User: The target is a DUF1450 domain-containing protein from Clostridium.

Target sequence: MSKKVSFCMCNEGYEKLMEKVKEIHGDFVITENKCIGVCNLCGYKYIARVDGKLIESEDIEEAYNLIEASIRA

Starting antibody Fv: VH: EVQLVQSGAEVKKPGASVKVSCKASGYTFTSYFMHWVRQAPGQGLEWIGGINPANGKTYYRRKFQGRVTMTADTSTSTVYMELSSLRSEDTAVYYCAREVFDVDIMSSALGYWGQGTLVTVSS VL: DVQVTQSPSSLSASVGDRVTITCRSSQSISSSSGSNSLSWYLHKPGKAPQLLIYDASTRASGVPDRFSGSGSGTDFTLTISSLQPEDFATYYCLQRYGDTDTFGQGTKVEIK

The two are predicted to dock like this:
């Protein structure tokens, strides 16, 4: 099932997360924005949104796993 | 209600610098990206750049790289734009604009705008 | 940098007319690569710009339904189905490509 995933461009390390999602889910709408409504988290956590649902984690590998889990839900 | 209130008009000589402020209220200041846009007389809108107020990360249009500096002061909920080495071509109305993000369609735009600040550069 | 060209640069119209403004960019907006989006703004002298349309076709809150947007890739259109007196203004598209936002040069809609 196709989903929409958005990343915050101000989030250090977001490119690696985004590229992994693109590689596996090439048919998804994958965007990056300067703001996904939680810029306050960008300096402290890895963040993304999957169909609007906020994903956040202090650990990049956990963030990726949470993104993939939200995709499968 | 979201409000962006900018500092007053400035008159500068060529070669000087100007620092325009944008005080935000009605929302969590650090949650949203802030942009700066200008319009010179007889010209269209021109995006200058913007800043993430939470961590200070900036993005500048290449044309302004090296002359513009944007900063944020979270204690006063204020964003600043400083433009140096002013030329007559920098005469313009300068606007701050807050990004909005629509979580349902996951897209953004410049949804809230300050009232504008006229900066005049003349000899 | 991305080049964004609006057409026409100006037009004259009467109240009640259907108005169409186009925006063309030198780079395609792609849903599968990066932060690429298009939005439309209305600007009147002495006032701040006002967001009308974002994500090519979504109306901002409070924007009348006579305003509509369409398009994809490099070609986008703003349509005003029945021009009202308050709609005489300059209209701008804004394309986000990567980390850069670029305005079109503007389309001035004048009373005939």
């Amino acid at each position: 099932m196709s989903k929409k995933v958005s990343f915050c461009m101000c989030n250090e390390g977001y490119e690696k997360l985004m590229e992994k999602v693109k590689e596996i889910h090439g048919d998804f709408v994958i965007t990056e924005n300067k703001c996904i409504g939680v810029c306050n988290l960008c300096g402290y956590k890895y963040i993304a949104r999957v169909d609007g649902k906020l994903i956040e984690s202090e650990d990049i590998e956990e963030a990726y796993n949470l993104i993939e889990a939200s995709i499968r839900a | 209600e979201v409000q962006l209130v900018q500092s007053g008009a400035e008159v500068k000589k060529p070669g000087a610098s100007v620092k325009v402020s944008c005080k935000a209220s009605g929302y969590t200041f650090t949650s949203y990206f802030m942009h700066w846009v200008r319009q010179a007389p007889g010209q269209g809108l021109e995006w200058i750049g913007g800043i993430n107020p939470a961590n200070g990360k900036t993005y500048y249009r290449r044309k302004f790289q090296g002359r513009v500096t944007m900063t944020a002061d979270t204690s006063t909920s204020t964003v600043y734009m400083e433009l140096s080495s002013l030329r007559s071509e920098d005469t313009a109305v300068y606007y701050c604009a807050r990004e909005v993000f629509d979580v349902d369609i996951m897209s953004s735009a410049l949804g809230y705008w300050g009232q504008g600040t006229l900066v005049t550069v003349s000899s | 940098d991305v080049q964004v060209t609006q057409s026409p640069s100006s037009l004259s119209a009467s109240v009640g007319d259907r108005v169409t403004i186009t925006c063309r960019s030198s780079q395609s907006i792609s849903s599968s690569s990066g932060s690429n989006s298009l939005s439309w703004y209305l600007h009147k002298p002495g006032k701040a710009p006002q967001l009308l349309i974002y994500d090519a076709s979504t109306r901002a809150s409070g924007v009348p339904d006579r305003f509509s947007g369409s398009g994809s890739g490099t070609d986008f259109t703003l349509t005003i189905s029945s021009l009202q007196p308050e709609d005489f203004a300059t209209y701008y598209c804004l394309q986000r490509y990567g980390d850069t936002d670029t305005f079109g040069q503007g389309t001035k809609v004048e009373i005939k």

Expert: All structures and binding effects here are model predictions, untested by any assay. Numbering is sequential along each chain; H: and L: mark the antibody's heavy and light chains, and unprefixed residues are the target's.

User: What does H:S31N + L:R96V do?

Expert: H:Ser31 hydrogen-bonds to Cys39 and Asn40, while L:Arg96 sits near the likewise positive Lys34. Predicted binding is essentially unchanged, so the starting design stays. H:Asn31 keeps only the Cys39 backbone bond, a loss that may offset any relief from repulsion.

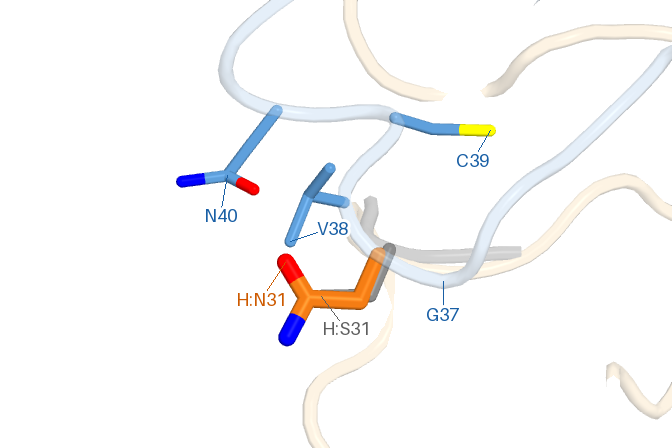
H:S31N beside Cys39 and Asn40, with the old side chain gray, the new orange and target residues blue. Only one of the repeated predictions is pictured each time, with dashes for its possible hydrogen bonds; the description keeps to bonds found in a majority of the models.

User: And H:N55Y + H:M106Q + H:S108L + L:S33V?

Expert: H:Met106 lies against Lys4 through Ser6, Arg49, Asp51 and Gly52, and H:Ser108 hydrogen-bonds to Asn33; the others graze the target. Predicted binding is far weaker. No reliable pose emerges to explain it, though leucine cannot make serine's side-chain bond.

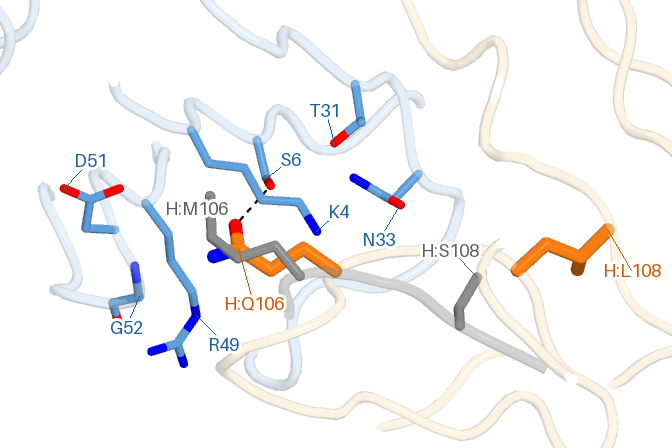
H:M106Q + H:S108L near Ser6, Asn33 and Arg49.

User: What about H:M106Q + L:S32Q?

Expert: H:Met106 packs without hydrogen bonding, and L:Ser32 brushes Lys22, Phe28 and Ile30. Predicted binding is improved, making this the current lead. H:Gln106 hydrogen-bonds to Ser6 and the backbones of Lys4, Arg49, Asp51 and Gly52, while L:Gln32 stays peripheral. An amide plausibly suits these polar groups, although neither substitution is isolated.

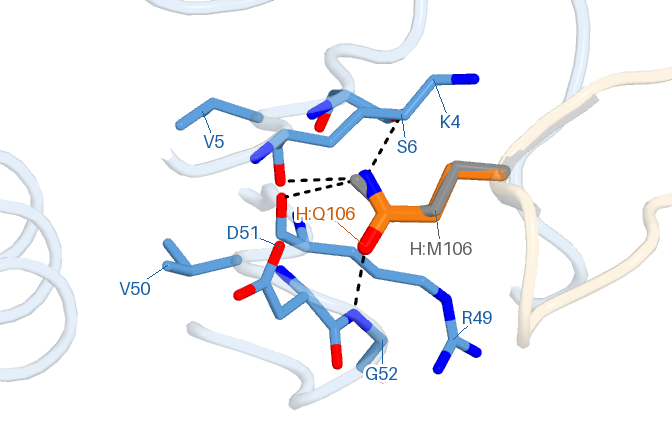
H:M106Q among Lys4, Ser6, Arg49, Asp51 and Gly52.

User: How does H:S31T + H:A54M fare?

Expert: H:Ser31 bonds to Cys39 and Asn40, and H:Ala54 touches Asn40. The candidate outperforms in silico and becomes the current lead. H:Thr31 retains just the Cys39 bond, while H:Met54 spans Cys39, Asn40 and Tyr44. Broader packing may explain the pair's gain.

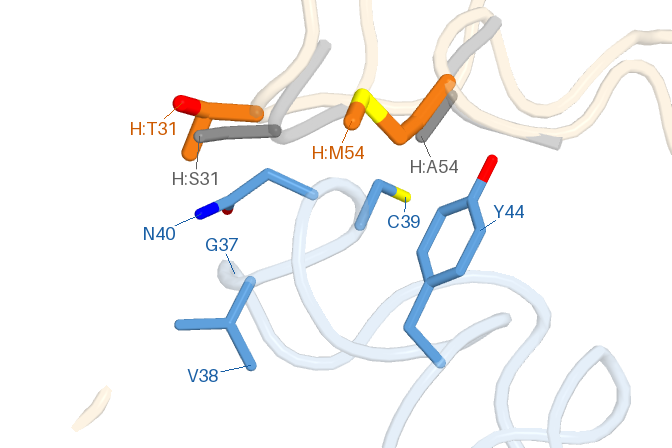
H:S31T + H:A54M beside Cys39, Asn40 and Tyr44.

User: H:S107V + L:G98Y?

Expert: H:Ser107 has no consistent contact, and L:Gly98 grazes Met9. The calculation disfavors the pair. H:Val107 only brushes Lys4, L:Tyr98 finds no partner, and L:Gln32 loses a bond to Gly26. These small shifts leave the cause unclear.

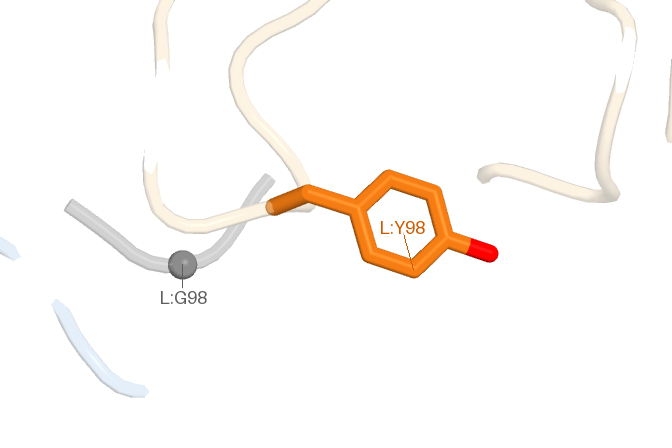
L:G98Y, with no target residue close enough to draw.

User: What happens with H:N52H + H:I105T + L:S31G + L:D99S?

Expert: H:Asn52 touches Cys10 and Cys39. H:Ile105, L:Ser31 and L:Asp99 bond through their backbones to Lys4, Ile30 and Lys34, respectively. Predicted binding is reduced. H:His52 adds Cys42, but the Ile30 bond and packing against Met9 disappear, perhaps outweighing that gain.

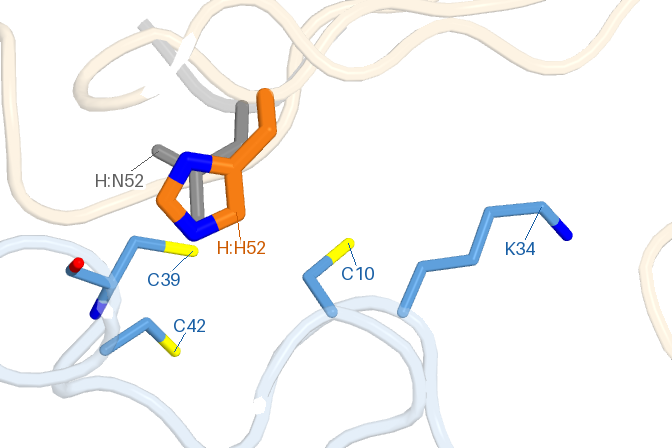
H:N52H near Cys10, Cys39 and Cys42.

User: And L:G34I + L:D99S?

Expert: L:Gly34 skims Ile30 through Glu32, and L:Asp99 contacts Met9 and Lys34. Predicted binding holds level, and the current lead stays. L:Ile34 remains marginal, while L:Ser99 keeps the Lys34 bond, presumably because it uses the backbone.

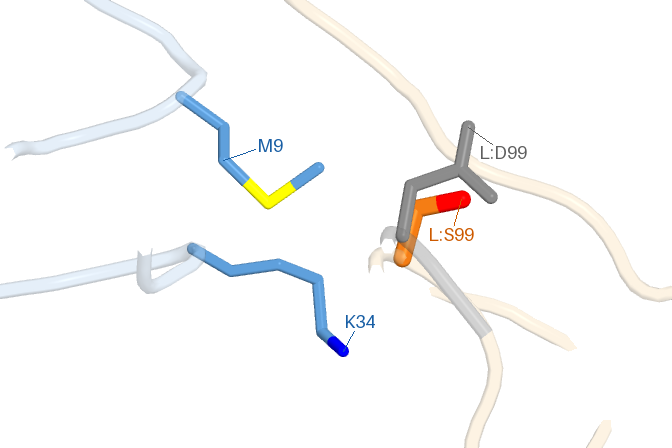
L:D99S beside Met9 and Lys34.

User: What about L:S31M + L:S35K?

Expert: These serines hydrogen-bond to the backbones of Ile30 and Glu32. The candidate underperforms badly in silico. Both bonds vanish: L:Met31 disengages, and L:Lys35 only rests against Thr31. The longer pair may fit poorly along this strand.

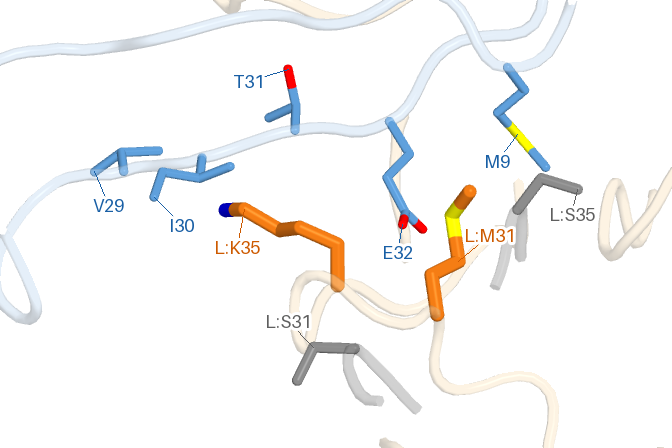
L:S31M + L:S35K near Val29 through Glu32, with the old binder overlaid on the new pose.

User: H:M54I + L:G34I?

Expert: H:Met54 covers Cys39, Asn40 and Tyr44, while L:Gly34 makes only glancing contact. Predicted binding is weaker. H:Ile54 loses Cys39. Since L:G34I is tolerated in another pairing, branched isoleucine at H:54 is the likelier cause.

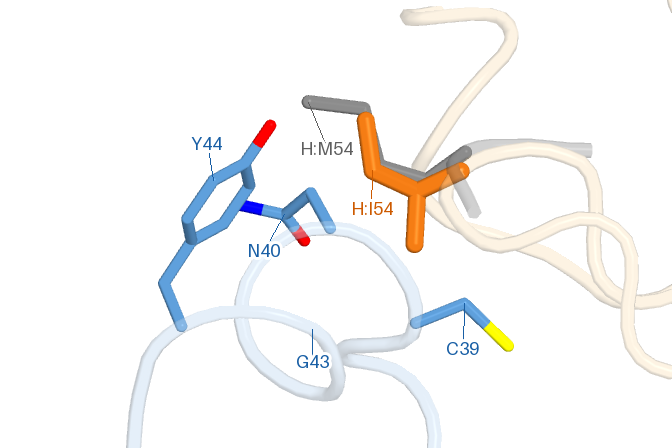
H:M54I beside Cys39, Asn40 and Tyr44.

User: How about H:N52S + H:M54G + H:E99P + L:N36S?

Expert: The heavy-chain residues together touch Cys10, Cys35, Cys39, Asn40 and Tyr44; L:Asn36 has no regular partner. The calculation strongly disfavors this candidate and gives no trustworthy pose. Smaller side chains might remove packing, and proline might distort CDR-H3.

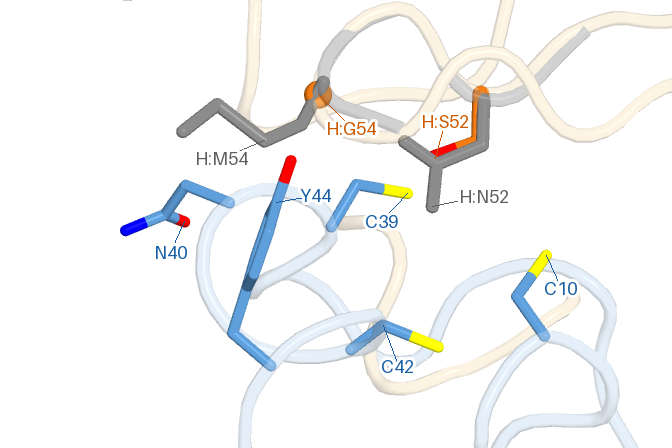
H:N52S + H:M54G near Cys10, Cys39 and Tyr44, with the variant overlaid on the earlier pose.

User: And L:S31R + L:G34I + L:R96E + L:G98Y?

Expert: L:Ser31 contacts Val29 and Ile30, both glycines graze the target, and L:Arg96 lies near Lys34. Predicted binding is stronger, so all four join the current lead. L:Arg31 forms a salt bridge with Glu32, L:Ile34 meets Thr31, and L:Tyr98 lies against Met9 and Glu32. L:Glu96 makes no lasting contact but may help by removing repulsion. Individual contributions are unresolved.

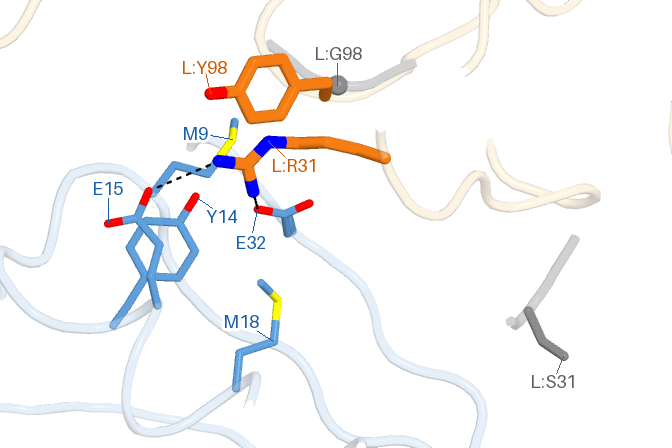
L:S31R + L:G98Y near Met9, Tyr14 and Glu32, with the old binder overlaid on the new pose.

User: What does H:F33D + H:Y59S do?

Expert: H:Phe33 rests against Lys34, Cys35 and Cys39, and H:Tyr59 against Met9, Cys10 and Lys34. Predicted binding is sharply reduced. Both replacements scarcely reach the target, and H:Trp47 loses Lys34. Broad rings probably suit these sulfur-containing residues and lysine's hydrocarbon stem better than short polar groups.

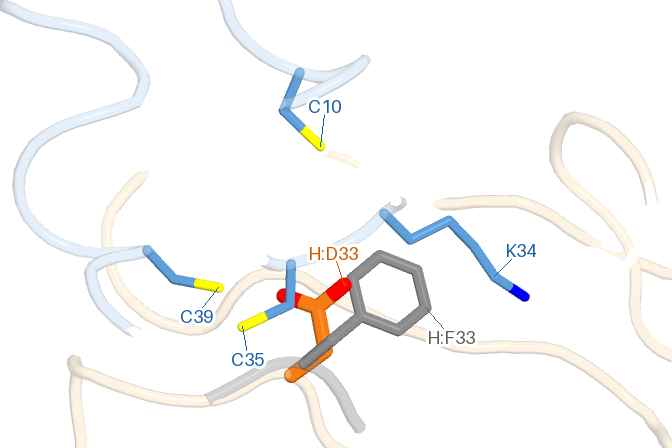
H:F33D beside Lys34, Cys35 and Cys39.

User: L:R31K + L:D99Q?

Expert: L:Arg31 pairs with Glu32, and L:Asp99 now only brushes Met9 and Lys34. The calculation shows no clear preference, so neither is kept. L:Gln99 stays marginal, and L:Lys31 merely grazes Phe28, suggesting the salt bridge is dispensable.

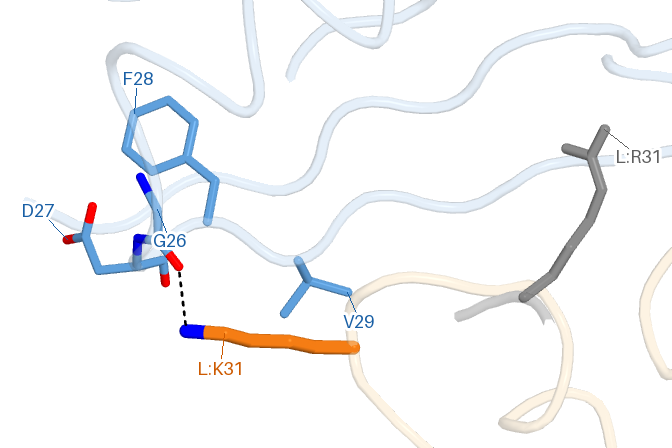
L:R31K near Gly26 through Val29, with the old binder overlaid on the new pose.

User: What about H:Y32G + L:Y98R?

Expert: H:Tyr32 skims Gly37 and Cys39, while L:Tyr98 contacts Met9 and Glu32. Predicted binding is about the same, and the current lead stands. L:Arg98 preserves that packing, adding a Glu32 salt bridge and a backbone bond to Lys34. The cost of stripping water from charges may cancel the benefit.

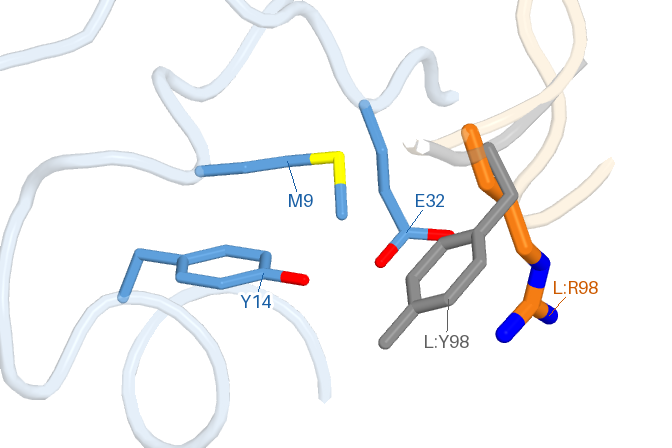
L:Y98R beside Met9, Tyr14 and Glu32.

User: And H:N55M + H:I105Q + H:Q106M + L:D99G?

Expert: H:Gln106 holds its hydrogen-bond network, H:Ile105 bonds to Lys4, and the others touch lightly. This candidate underperforms in silico. H:Met55 gains packing against Cys10 and Cys42, and H:Gln105 keeps the backbone bond, but H:Met106 only packs. Losing the network is the likeliest reason.

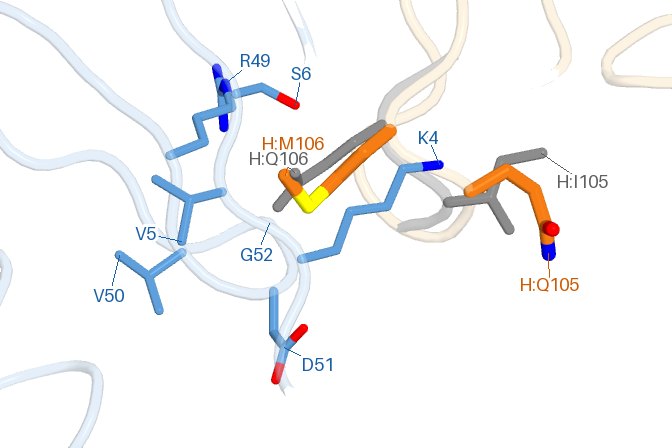
H:I105Q + H:Q106M near Lys4, Ser6, Asp51 and Gly52.

User: How does H:M54G + L:Q32G + L:Y98G + L:D99S fare?

Expert: H:Met54 touches Asn40 and Tyr44, L:Tyr98 touches Met9 and Glu32, and the others are peripheral. Predicted binding is effectively unchanged, and nothing carries forward. The glycines shed packing, while L:Ser99 bonds to Lys34, H:Thr30 packs against Asn40 and H:Phe33 meets Cys10, possibly compensating.

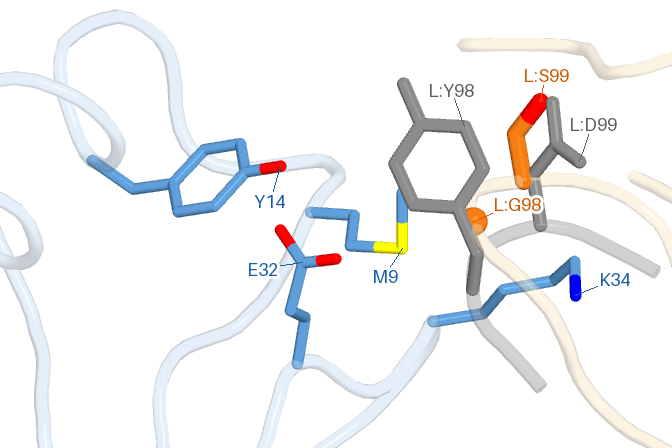
L:Y98G + L:D99S near Met9, Glu32 and Lys34.

User: H:M54G + H:E99A + L:R31S + L:Q32T?

Expert: H:Met54 contacts Asn40 and Tyr44, L:Arg31 pairs with Glu32, and the others graze the surface. The candidate roughly ties in silico, leaving the current lead in place. The methionine packing and salt bridge go, but H:Ala99 settles against Cys35 and L:Thr32 against Lys22, perhaps balancing them.

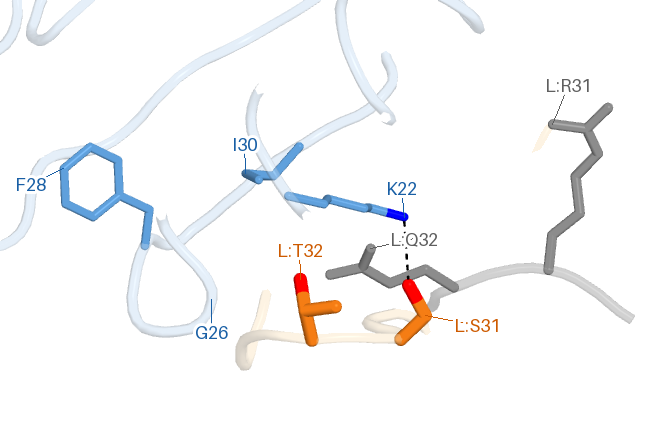
L:R31S + L:Q32T near Lys22, Phe28 and Ile30, with the old binder overlaid on the new pose.

User: Which design is best overall?

Expert: It carries H:S31T + H:A54M + H:M106Q + L:S31R + L:S32Q + L:G34I + L:R96E + L:G98Y. Its predicted binding is far stronger than the starting design's, with a confidently modelled interface.

Final sequence: VH: EVQLVQSGAEVKKPGASVKVSCKASGYTFTTYFMHWVRQAPGQGLEWIGGINPMNGKTYYRRKFQGRVTMTADTSTSTVYMELSSLRSEDTAVYYCAREVFDVDIQSSALGYWGQGTLVTVSS VL: DVQVTQSPSSLSASVGDRVTITCRSSQSISRQSISNSLSWYLHKPGKAPQLLIYDASTRASGVPDRFSGSGSGTDFTLTISSLQPEDFATYYCLQEYYDTDTFGQGTKVEIK

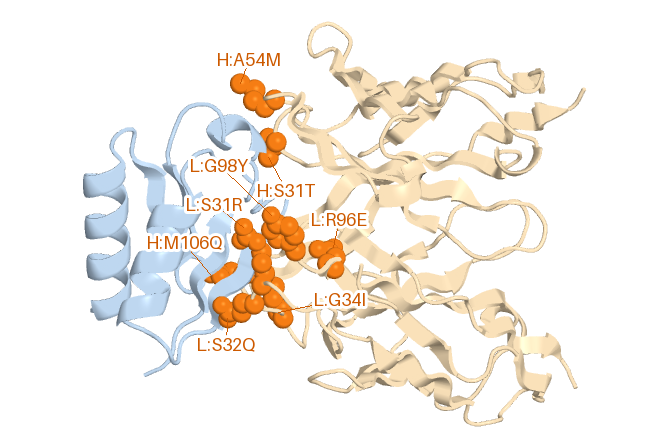
The final complex, with the target pale blue, the binder pale orange and substituted side chains as orange spheres.

User: What does this target want from a binder?

Expert: The predictions favor aromatic rings at H:33 and H:59 against Met9, Lys34 and the nearby cysteines, and glutamine at H:106 bonding to Ser6 and the surrounding backbone. They also favor keeping the small hydrogen-bonding serines at L:35 and H:108. Backbone bonds from H:30, H:31 and H:105 support the modelled interface, as does the L:Asp101 salt bridge to Lys34.

H:54, L:31 and L:98 are more permissive: their added contacts accompany predicted gains, yet can be traded away in some combinations. The calculation disfavors candidates with short polar replacements for the rings, lysine at L:35, isoleucine at H:54 or proline at H:99. Because every candidate combines substitutions, these single-position preferences remain inferences.